# Minibinder design against prefoldin subunit 4

This site on prefoldin subunit 4 from Magnoliopsida posed a mixed chemical problem: its helices displayed aromatic and aliphatic side chains among lysines and polar amides, with acidic loops nearby. A binder had to cover the nonpolar surface while accommodating those polar neighbours. All structures and binding effects were computed, not measured.

Target sequence: MQQGGGSESEVTWEDQQNINKFSRLNNRFHELEDEIRTAKETNDNLEDASNELILSDDDVIRFQIGEVFAHIPKEEVEGRLEQMKEENVEHLKKLEEEKDSIVAQMAELKKILYGKFKDSINLEDD

Starting 90-residue minibinder: SLFFNVDSAGGRKVVRFMLQIMLVVAGGNPSEEELDEILEKFLEKYKNDPDFRKEVEDLLKKYPNIADDPDEFFDFLEELYIIVEKYLGQ

The two are predicted to dock like this:
């Protein structure tokens, strides 16, 4: 078992911090893509539920909650669905804003890492 | 190709850092030991495997401006990762 000799690259503490940050941002980006996809599916499902409710002739909607049936006025279900849609739209907006921020931060970090790579080309005799 | 002078200490450092960036962009965060191991395998394959060497050299020809264009550099790394996985990963 060999302990590492000294570093063969000139990766500074700052460079390592930037690499670690890029890695964290990249992981969060992929989580956000999944969360955004889920939020869009939820939005579509809520819209479908609202459309089905609008077409219903019943003034009372029956739900099965486990082994129990609940009877809820159609107007109350419509109100709850509209609130859920509004909350989901706001959630999706926040996710998209975070994604845009992460993309911008990763683009900046790419410029930093690329600049370091160019410097390493210029320092071949190290 | 200037940065693939694998016989010099400077060239090895350039390849090492390139591989580090490649792995980080692909979602990894290799330790120094893991990076040294991958560098050794890469350099051995490049020296001794003509098919691997040809694929890397063809990729460099596809992206002739990596030293002047960051977008080409990262596109190159994305494709390089596929080649590296093909020959070194499995």
């Amino acid at each position: 078992m060999q302990q590492g000799g000294g570093s063969e690259s000139e990766v500074t503490w700052e460079d390592q911090q930037n690499i670690n940050k890029f890695s964290r941002l990249n992981n969060r980006f992929h989580e956000l893509e999944d969360e955004i996809r889920t939020a869009k599916e939820t939005n579509d499902n809520l819209e479908d539920a609202s459309n089905e409710l609008i077409l219903s002739d019943d003034d009372v909607i029956r739900f099965q909650i486990g082994e129990v049936f609940a009877h809820i006025p159609k107007e109350e279900v419509e109100g709850r669905l509209e609130q859920m849609k509004e909350e989901n739209v706001e959630h999706l907006k926040k996710l998209e804003e975070e994604k845009d921020s992460i993309v911008a931060q990763m683009a900046e970090l790419k410029k930093i890492l690329y600049g370091k790579f160019k410097d390493s080309i210029n320092l071949e005799d190290d | 190709s200037l940065f693939f002078n694998v016989d010099s200490a400077g060239g090895r450092k350039v390849v090492r850092f390139m591989l580090q960036i490649m792995l980080v962009v692909a979602g990894g965060n290799p330790s120094e030991e893991e990076l040294d191991e991958i560098l050794e395998k890469f350099l051995e394959k490049y020296k001794n495997d003509p098919d691997f060497r040809k694929e890397v050299e063809d990729l460099l020809k596809k992206y002739p401006n990596i030293a002047d264009d960051p977008d080409e550099f990262f596109d190159f790394l994305e494709e390089l990762y596929i080649i590296v996985e093909k020959y070194l990963g499995q």

Binder helix 1 lay across target Ile19, Phe22, Leu113 and Phe117, while helix 4 and the preceding loop surrounded target Tyr114. Each variant was made from, and compared with, the best design so far, called the parent.

## Glu33Ser and Phe73Leu

Binder Glu33, in helix 2, had no steady target contact, whereas Phe73, in helix 4, rested against target Tyr114 and Phe117. With both substitutions, the complex was predicted to form far less readily, and the parent stayed.

No reliable pose emerged. Leucine may have fitted the two target rings poorly, although its effect was not isolated.

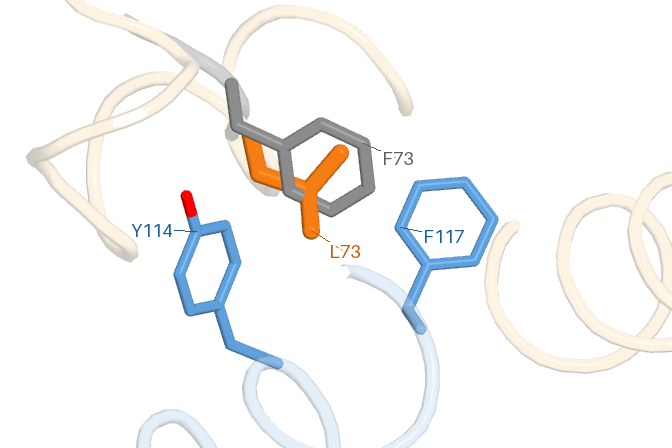
Phe73Leu beside target Tyr114 and Phe117, with the old side chain gray, the new one orange and target residues blue. Here and below, any dashes link polar atoms that lie close in one sampled model; the description keeps to bonds found in a majority of the models.

## Ile21Phe

Binder Ile21, in helix 1, touched target Leu113. Bearing Ile21Phe, the binder was predicted to bind less strongly, and the variant was dropped.

Its placement was uncertain. A rigid ring was perhaps too bulky for this aliphatic contact.

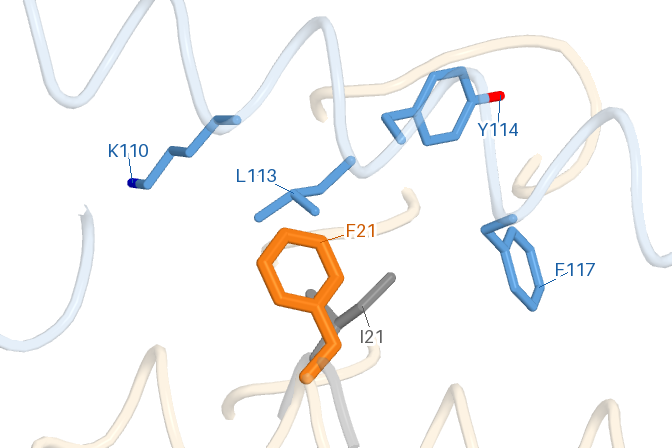
Ile21Phe with target Lys110, Leu113, Tyr114 and Phe117.

## Pro70Ile and Phe73Val

In binder helix 4, Pro70 contacted target Tyr114, and Phe73 contacted both Tyr114 and Phe117. Predicted binding was far down against the parent, so neither substitution was kept.

The complex could not be modelled confidently. A second loss on shrinking Phe73 suggested that its ring mattered, though another substitution again accompanied it.

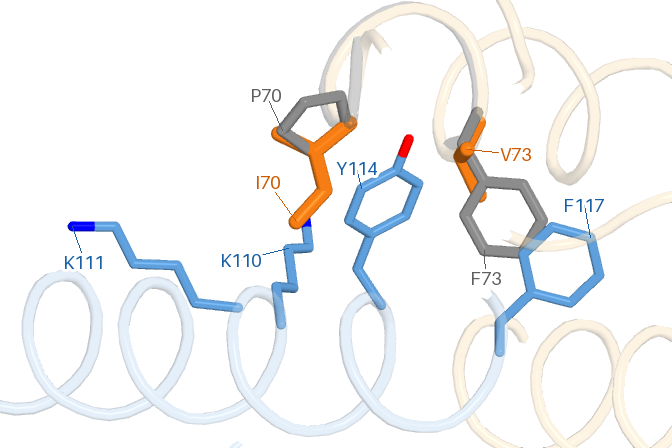
Pro70Ile and Phe73Val laid onto the parent's pose, with target Lys110, Lys111, Tyr114 and Phe117.

## Ala26His and Glu33Lys

Binder Ala26, in helix 1, grazed target Asn26, and binder Glu33 had no stable partner on the target. With these substitutions, the complex was expected to form about as readily, and the parent remained.

Histidine likewise only brushed the target, and lysine found no lasting contact. Both positions seemed peripheral.

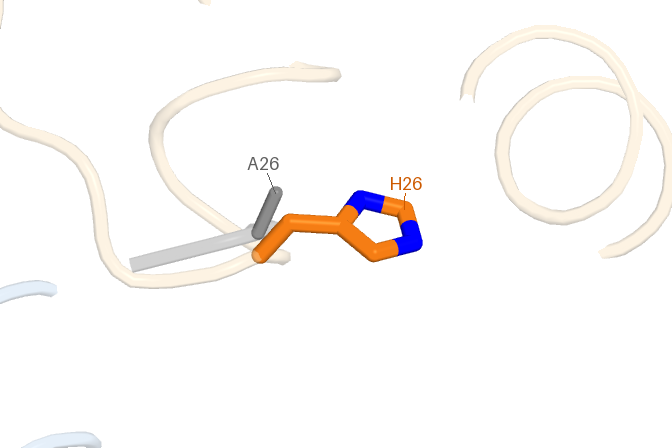
Ala26His, with no target residue close enough to be drawn.

## Asp68Asn

Binder Asp68, in the loop before helix 4, made a backbone hydrogen bond to target Tyr114. Carrying Asp68Asn, the binder was predicted to bind more strongly and became the parent.

The backbone bond persisted, while binder Lys13 lost its contact with target Glu8. These contacts did not explain the gain.

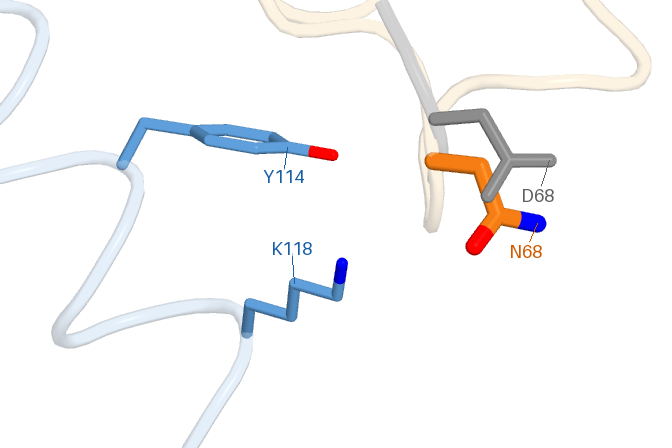
Asp68Asn with target Tyr114 and Lys118.

## Gly10Arg and Pro70Ile

Binder Gly10, in helix 1, scarcely reached target Glu124, while binder Pro70 lay against target Tyr114. Computed binding was up on the parent, and both substitutions were carried forward.

Arg10 settled against target Glu124, and Ile70 touched target Lys111 as well as Tyr114. Binder Leu2 gained target Ile121, while binder Phe74 lost Tyr114. Arginine plausibly suited its acidic neighbour, and isoleucine offered more nonpolar reach, but neither could be credited alone.

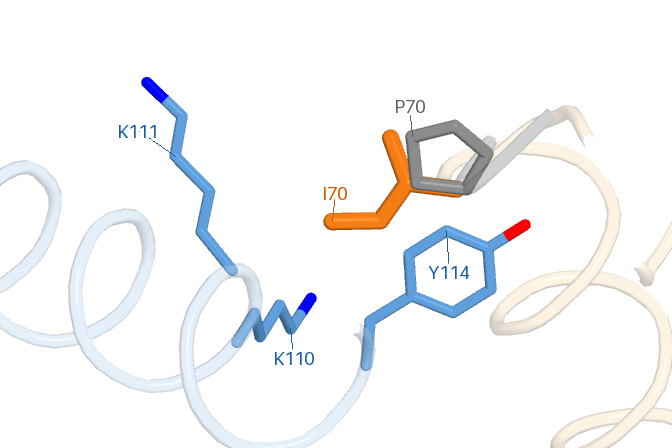
Pro70Ile with target Lys110, Lys111 and Tyr114.

## Arg10Leu

Binder Arg10 leaned on target Glu124. With leucine there, the complex was predicted to form far less readily, so arginine stayed.

No dependable pose was found. Since glycine had been tolerated earlier, losing arginine was probably only part of the cost: a branched hydrocarbon may also have suited this polar edge poorly.

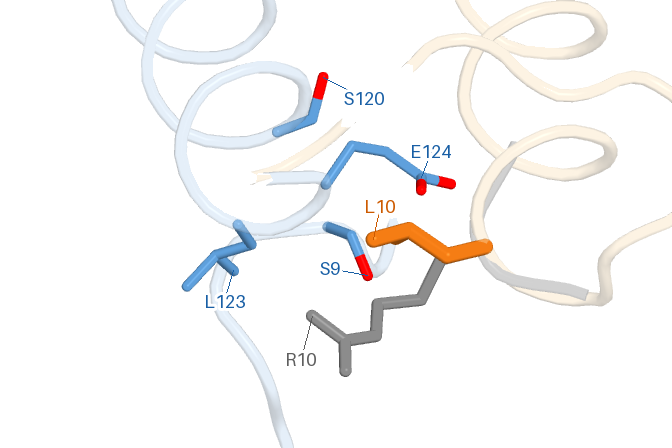
Arg10Leu laid onto the parent's pose, with target Ser9, Ser120, Leu123 and Glu124.

## Leu2Asn

Leu2, in the binder's N-terminal loop, touched target Phe117 and Ile121. Bearing Leu2Asn, the binder had about the same predicted binding strength, and the parent was retained.

Asn2 made no steady contact, but binder Phe3 now met target Phe117, possibly compensating.

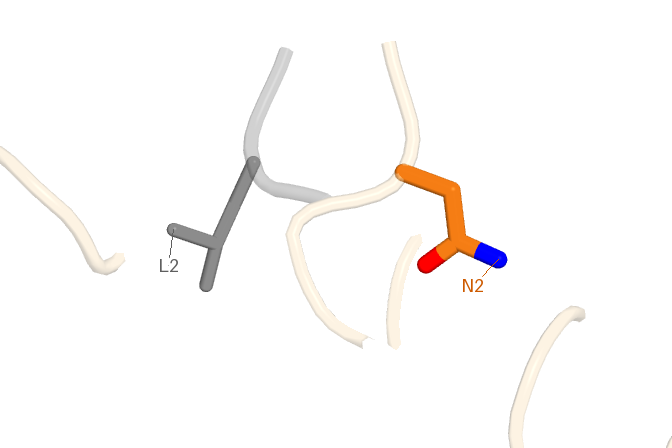
Leu2Asn with the parent laid onto the new pose, and no target residue near enough to be drawn.

## Asp69Tyr and Phe74Val

Binder loop residue Asp69 made a backbone hydrogen bond to target Tyr114, and Phe74, in helix 4, lay against target Lys110. Modelled binding was sharply down against the parent, and the pair was discarded.

The variant could not be placed reliably. Tyrosine might have distorted the loop, or valine might have fallen short of Lys110.

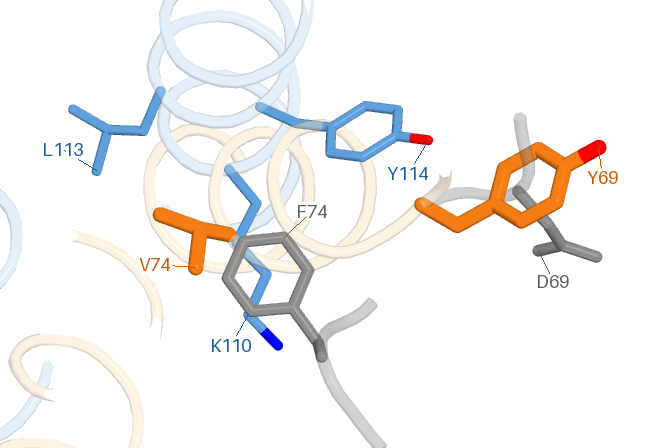
Phe74Val and Asp69Tyr laid onto the parent's pose, with target Lys110, Leu113 and Tyr114.

## Val14Ala

Binder Val14, in helix 1, nestled against target Phe117 and Ser120. With Val14Ala, the complex was expected to form far less readily, and valine was kept.

The binding geometry became uncertain. Removing two methyl groups probably left a gap beside the target's ring.

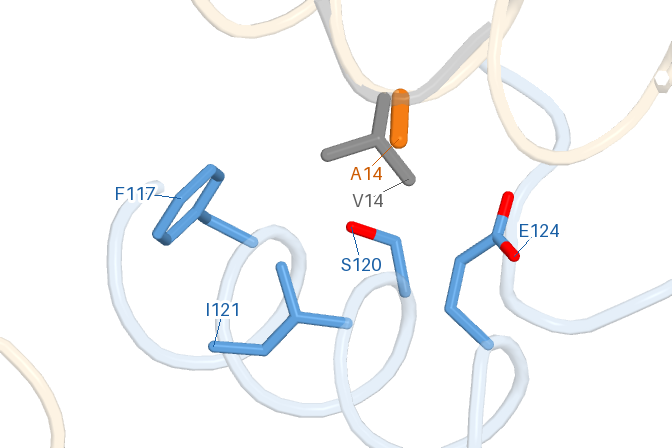
Val14Ala laid onto the parent's pose, with target Phe117, Ser120, Ile121 and Glu124.

## Ile21Met and Phe74Arg

In this parent, Ile21 only skimmed target Leu113, and Phe74 contacted target Lys110. With both substitutions, the binder was predicted to bind far less strongly, and neither was adopted.

No trustworthy pose resulted. Arginine may have repelled Lys110, but a cost from the more flexible methionine could not be excluded.

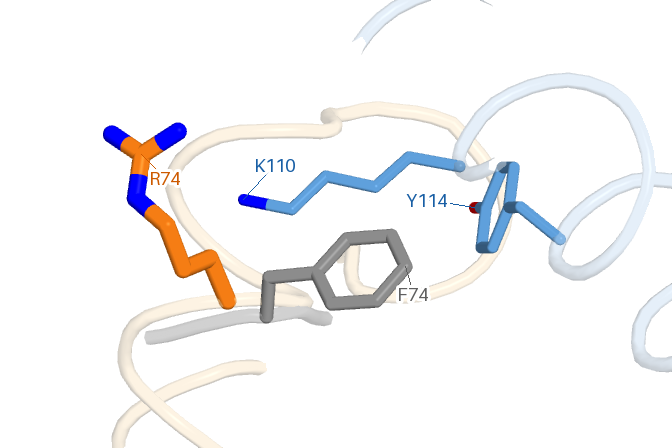
Phe74Arg laid onto the parent's pose, with target Lys110 and Tyr114.

## Arg10Lys and Gly11Pro

In binder helix 1, Arg10 touched target Glu124, and Gly11 made a backbone hydrogen bond to it. Predicted binding was far below that of the parent, which stayed.

The pose was unresolved. Proline lacks an amide hydrogen and could have broken that bond or disturbed the helix, though lysine may also have contributed.

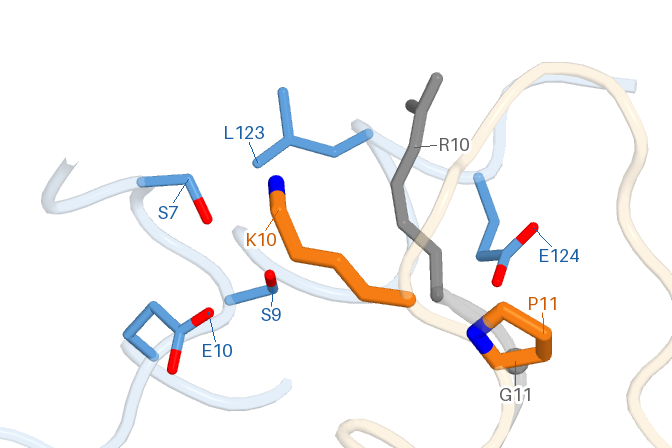
Arg10Lys and Gly11Pro laid onto the parent's pose, with target Ser9, Glu10, Leu123 and Glu124.

## Leu2Asn and Phe17Tyr

Binder Leu2 touched target Phe117 and Ile121, while Phe17, in helix 1, sat among target Val11, Lys116 and Phe117. With both substitutions, the complex was predicted to form more readily, and this variant became the parent.

Tyr17 kept the ring contacts and added a hydrogen bond to the backbone of target Leu113, while Asn2 disengaged. Binder Arg10, Val14 and Ile21 gained target Leu123, Ile121 and Ile19, respectively. Because Leu2Asn alone had changed little, the tyrosine hydroxyl probably supplied the gain.

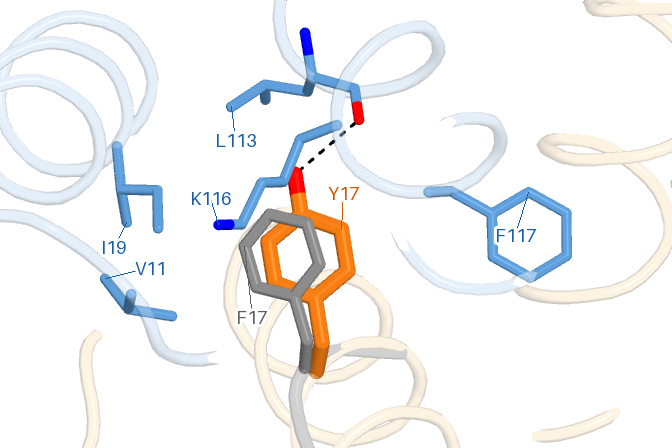
Phe17Tyr with target Val11, Ile19, Leu113, Lys116 and Phe117.

## Lys13Glu

Binder Lys13, in helix 1, touched target Ser9 and formed a salt bridge with target Glu10. Bearing Lys13Glu, the binder was predicted to bind about as strongly, and lysine was retained.

Glu13 kept only the Ser9 contact. The salt bridge to this target loop apparently contributed little.

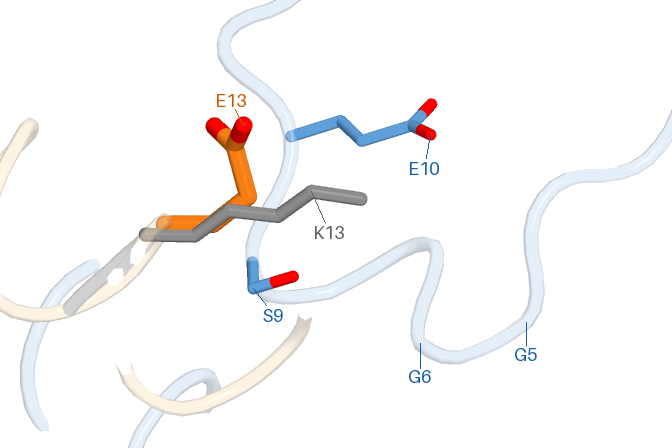
Lys13Glu with target Gly5, Gly6, Ser9 and Glu10.

## Asn68Glu

Binder Asn68 held target Tyr114 through a backbone hydrogen bond. With Asn68Glu, computed binding was roughly flat against the parent, which was kept.

Glu68 preserved the bond. Since restoring a negative charge had little effect, charge removal seemed an unlikely explanation for the earlier Asp68Asn gain.

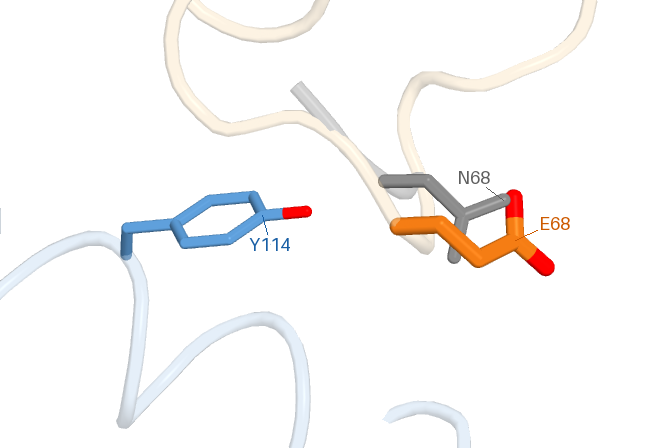
Asn68Glu with target Tyr114.

## Phe3Leu and Phe74Asp

Binder loop residue Phe3 contacted target Ile121, and binder Phe74 contacted target Lys110. With these substitutions, the complex was predicted to form less readily, and the parent stood.

Leu3 had no steady contact. Asp74 formed a salt bridge with Lys110 and touched and hydrogen-bonded to target Tyr114. Binder Ile21 and Leu77 also gained Tyr114, and binder Val25 gained Lys110. However, backbone hydrogen bonds vanished from binder Val24 and Val25 to target Asn26, and from binder Ile66 to Tyr114. The losses apparently outweighed the gains, with neither substitution isolated.

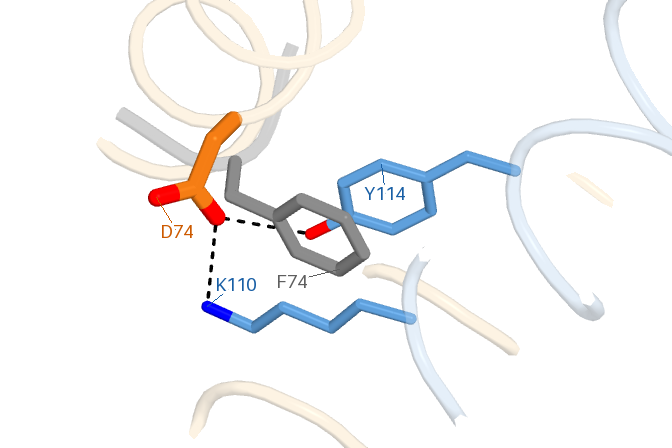
Phe74Asp with target Lys110 and Tyr114.

## The final design

The best design carried Leu2Asn, Gly10Arg, Phe17Tyr, Asp68Asn and Pro70Ile. It was predicted to bind far better than the start, with a confidently modelled interface.

Final sequence: SNFFNVDSARGRKVVRYMLQIMLVVAGGNPSEEELDEILEKFLEKYKNDPDFRKEVEDLLKKYPNIANDIDEFFDFLEELYIIVEKYLGQ

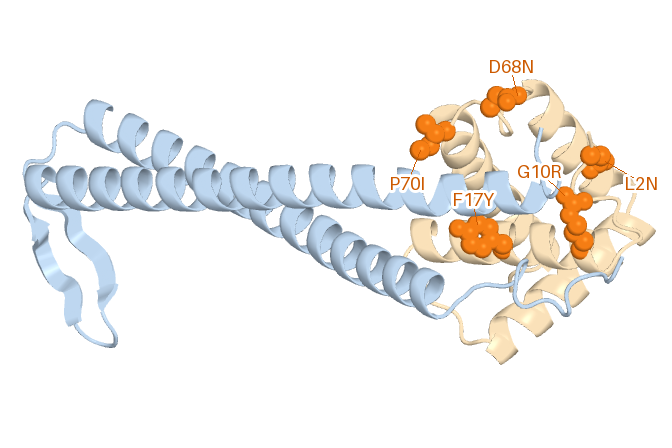
The final complex, with the target pale blue, the binder pale orange and side chains differing from the start as orange spheres.

## What the target wanted from a binder

The predictions favored close nonpolar coverage of target Tyr114 and Phe117, supported by hydrogen bonds. On binder helix 1, that meant valine at 14, isoleucine rather than a ring at 21, tyrosine at 17 to reach the target backbone, and arginine at 10. On helix 4, they favored isoleucine at 70 and phenylalanines at 73 and 74, although that evidence came only from paired substitutions. Binder loop 66–69 held Tyr114 through its backbone, with asparagine or glutamate preferred to aspartate at 68.

Binder positions 2, 13, 26 and 33 tolerated change. The predictions argued against shrinking Val14 or placing leucine at 10 and, less conclusively, against proline at 11, tyrosine at 69 and removing the helix 4 aromatic rings.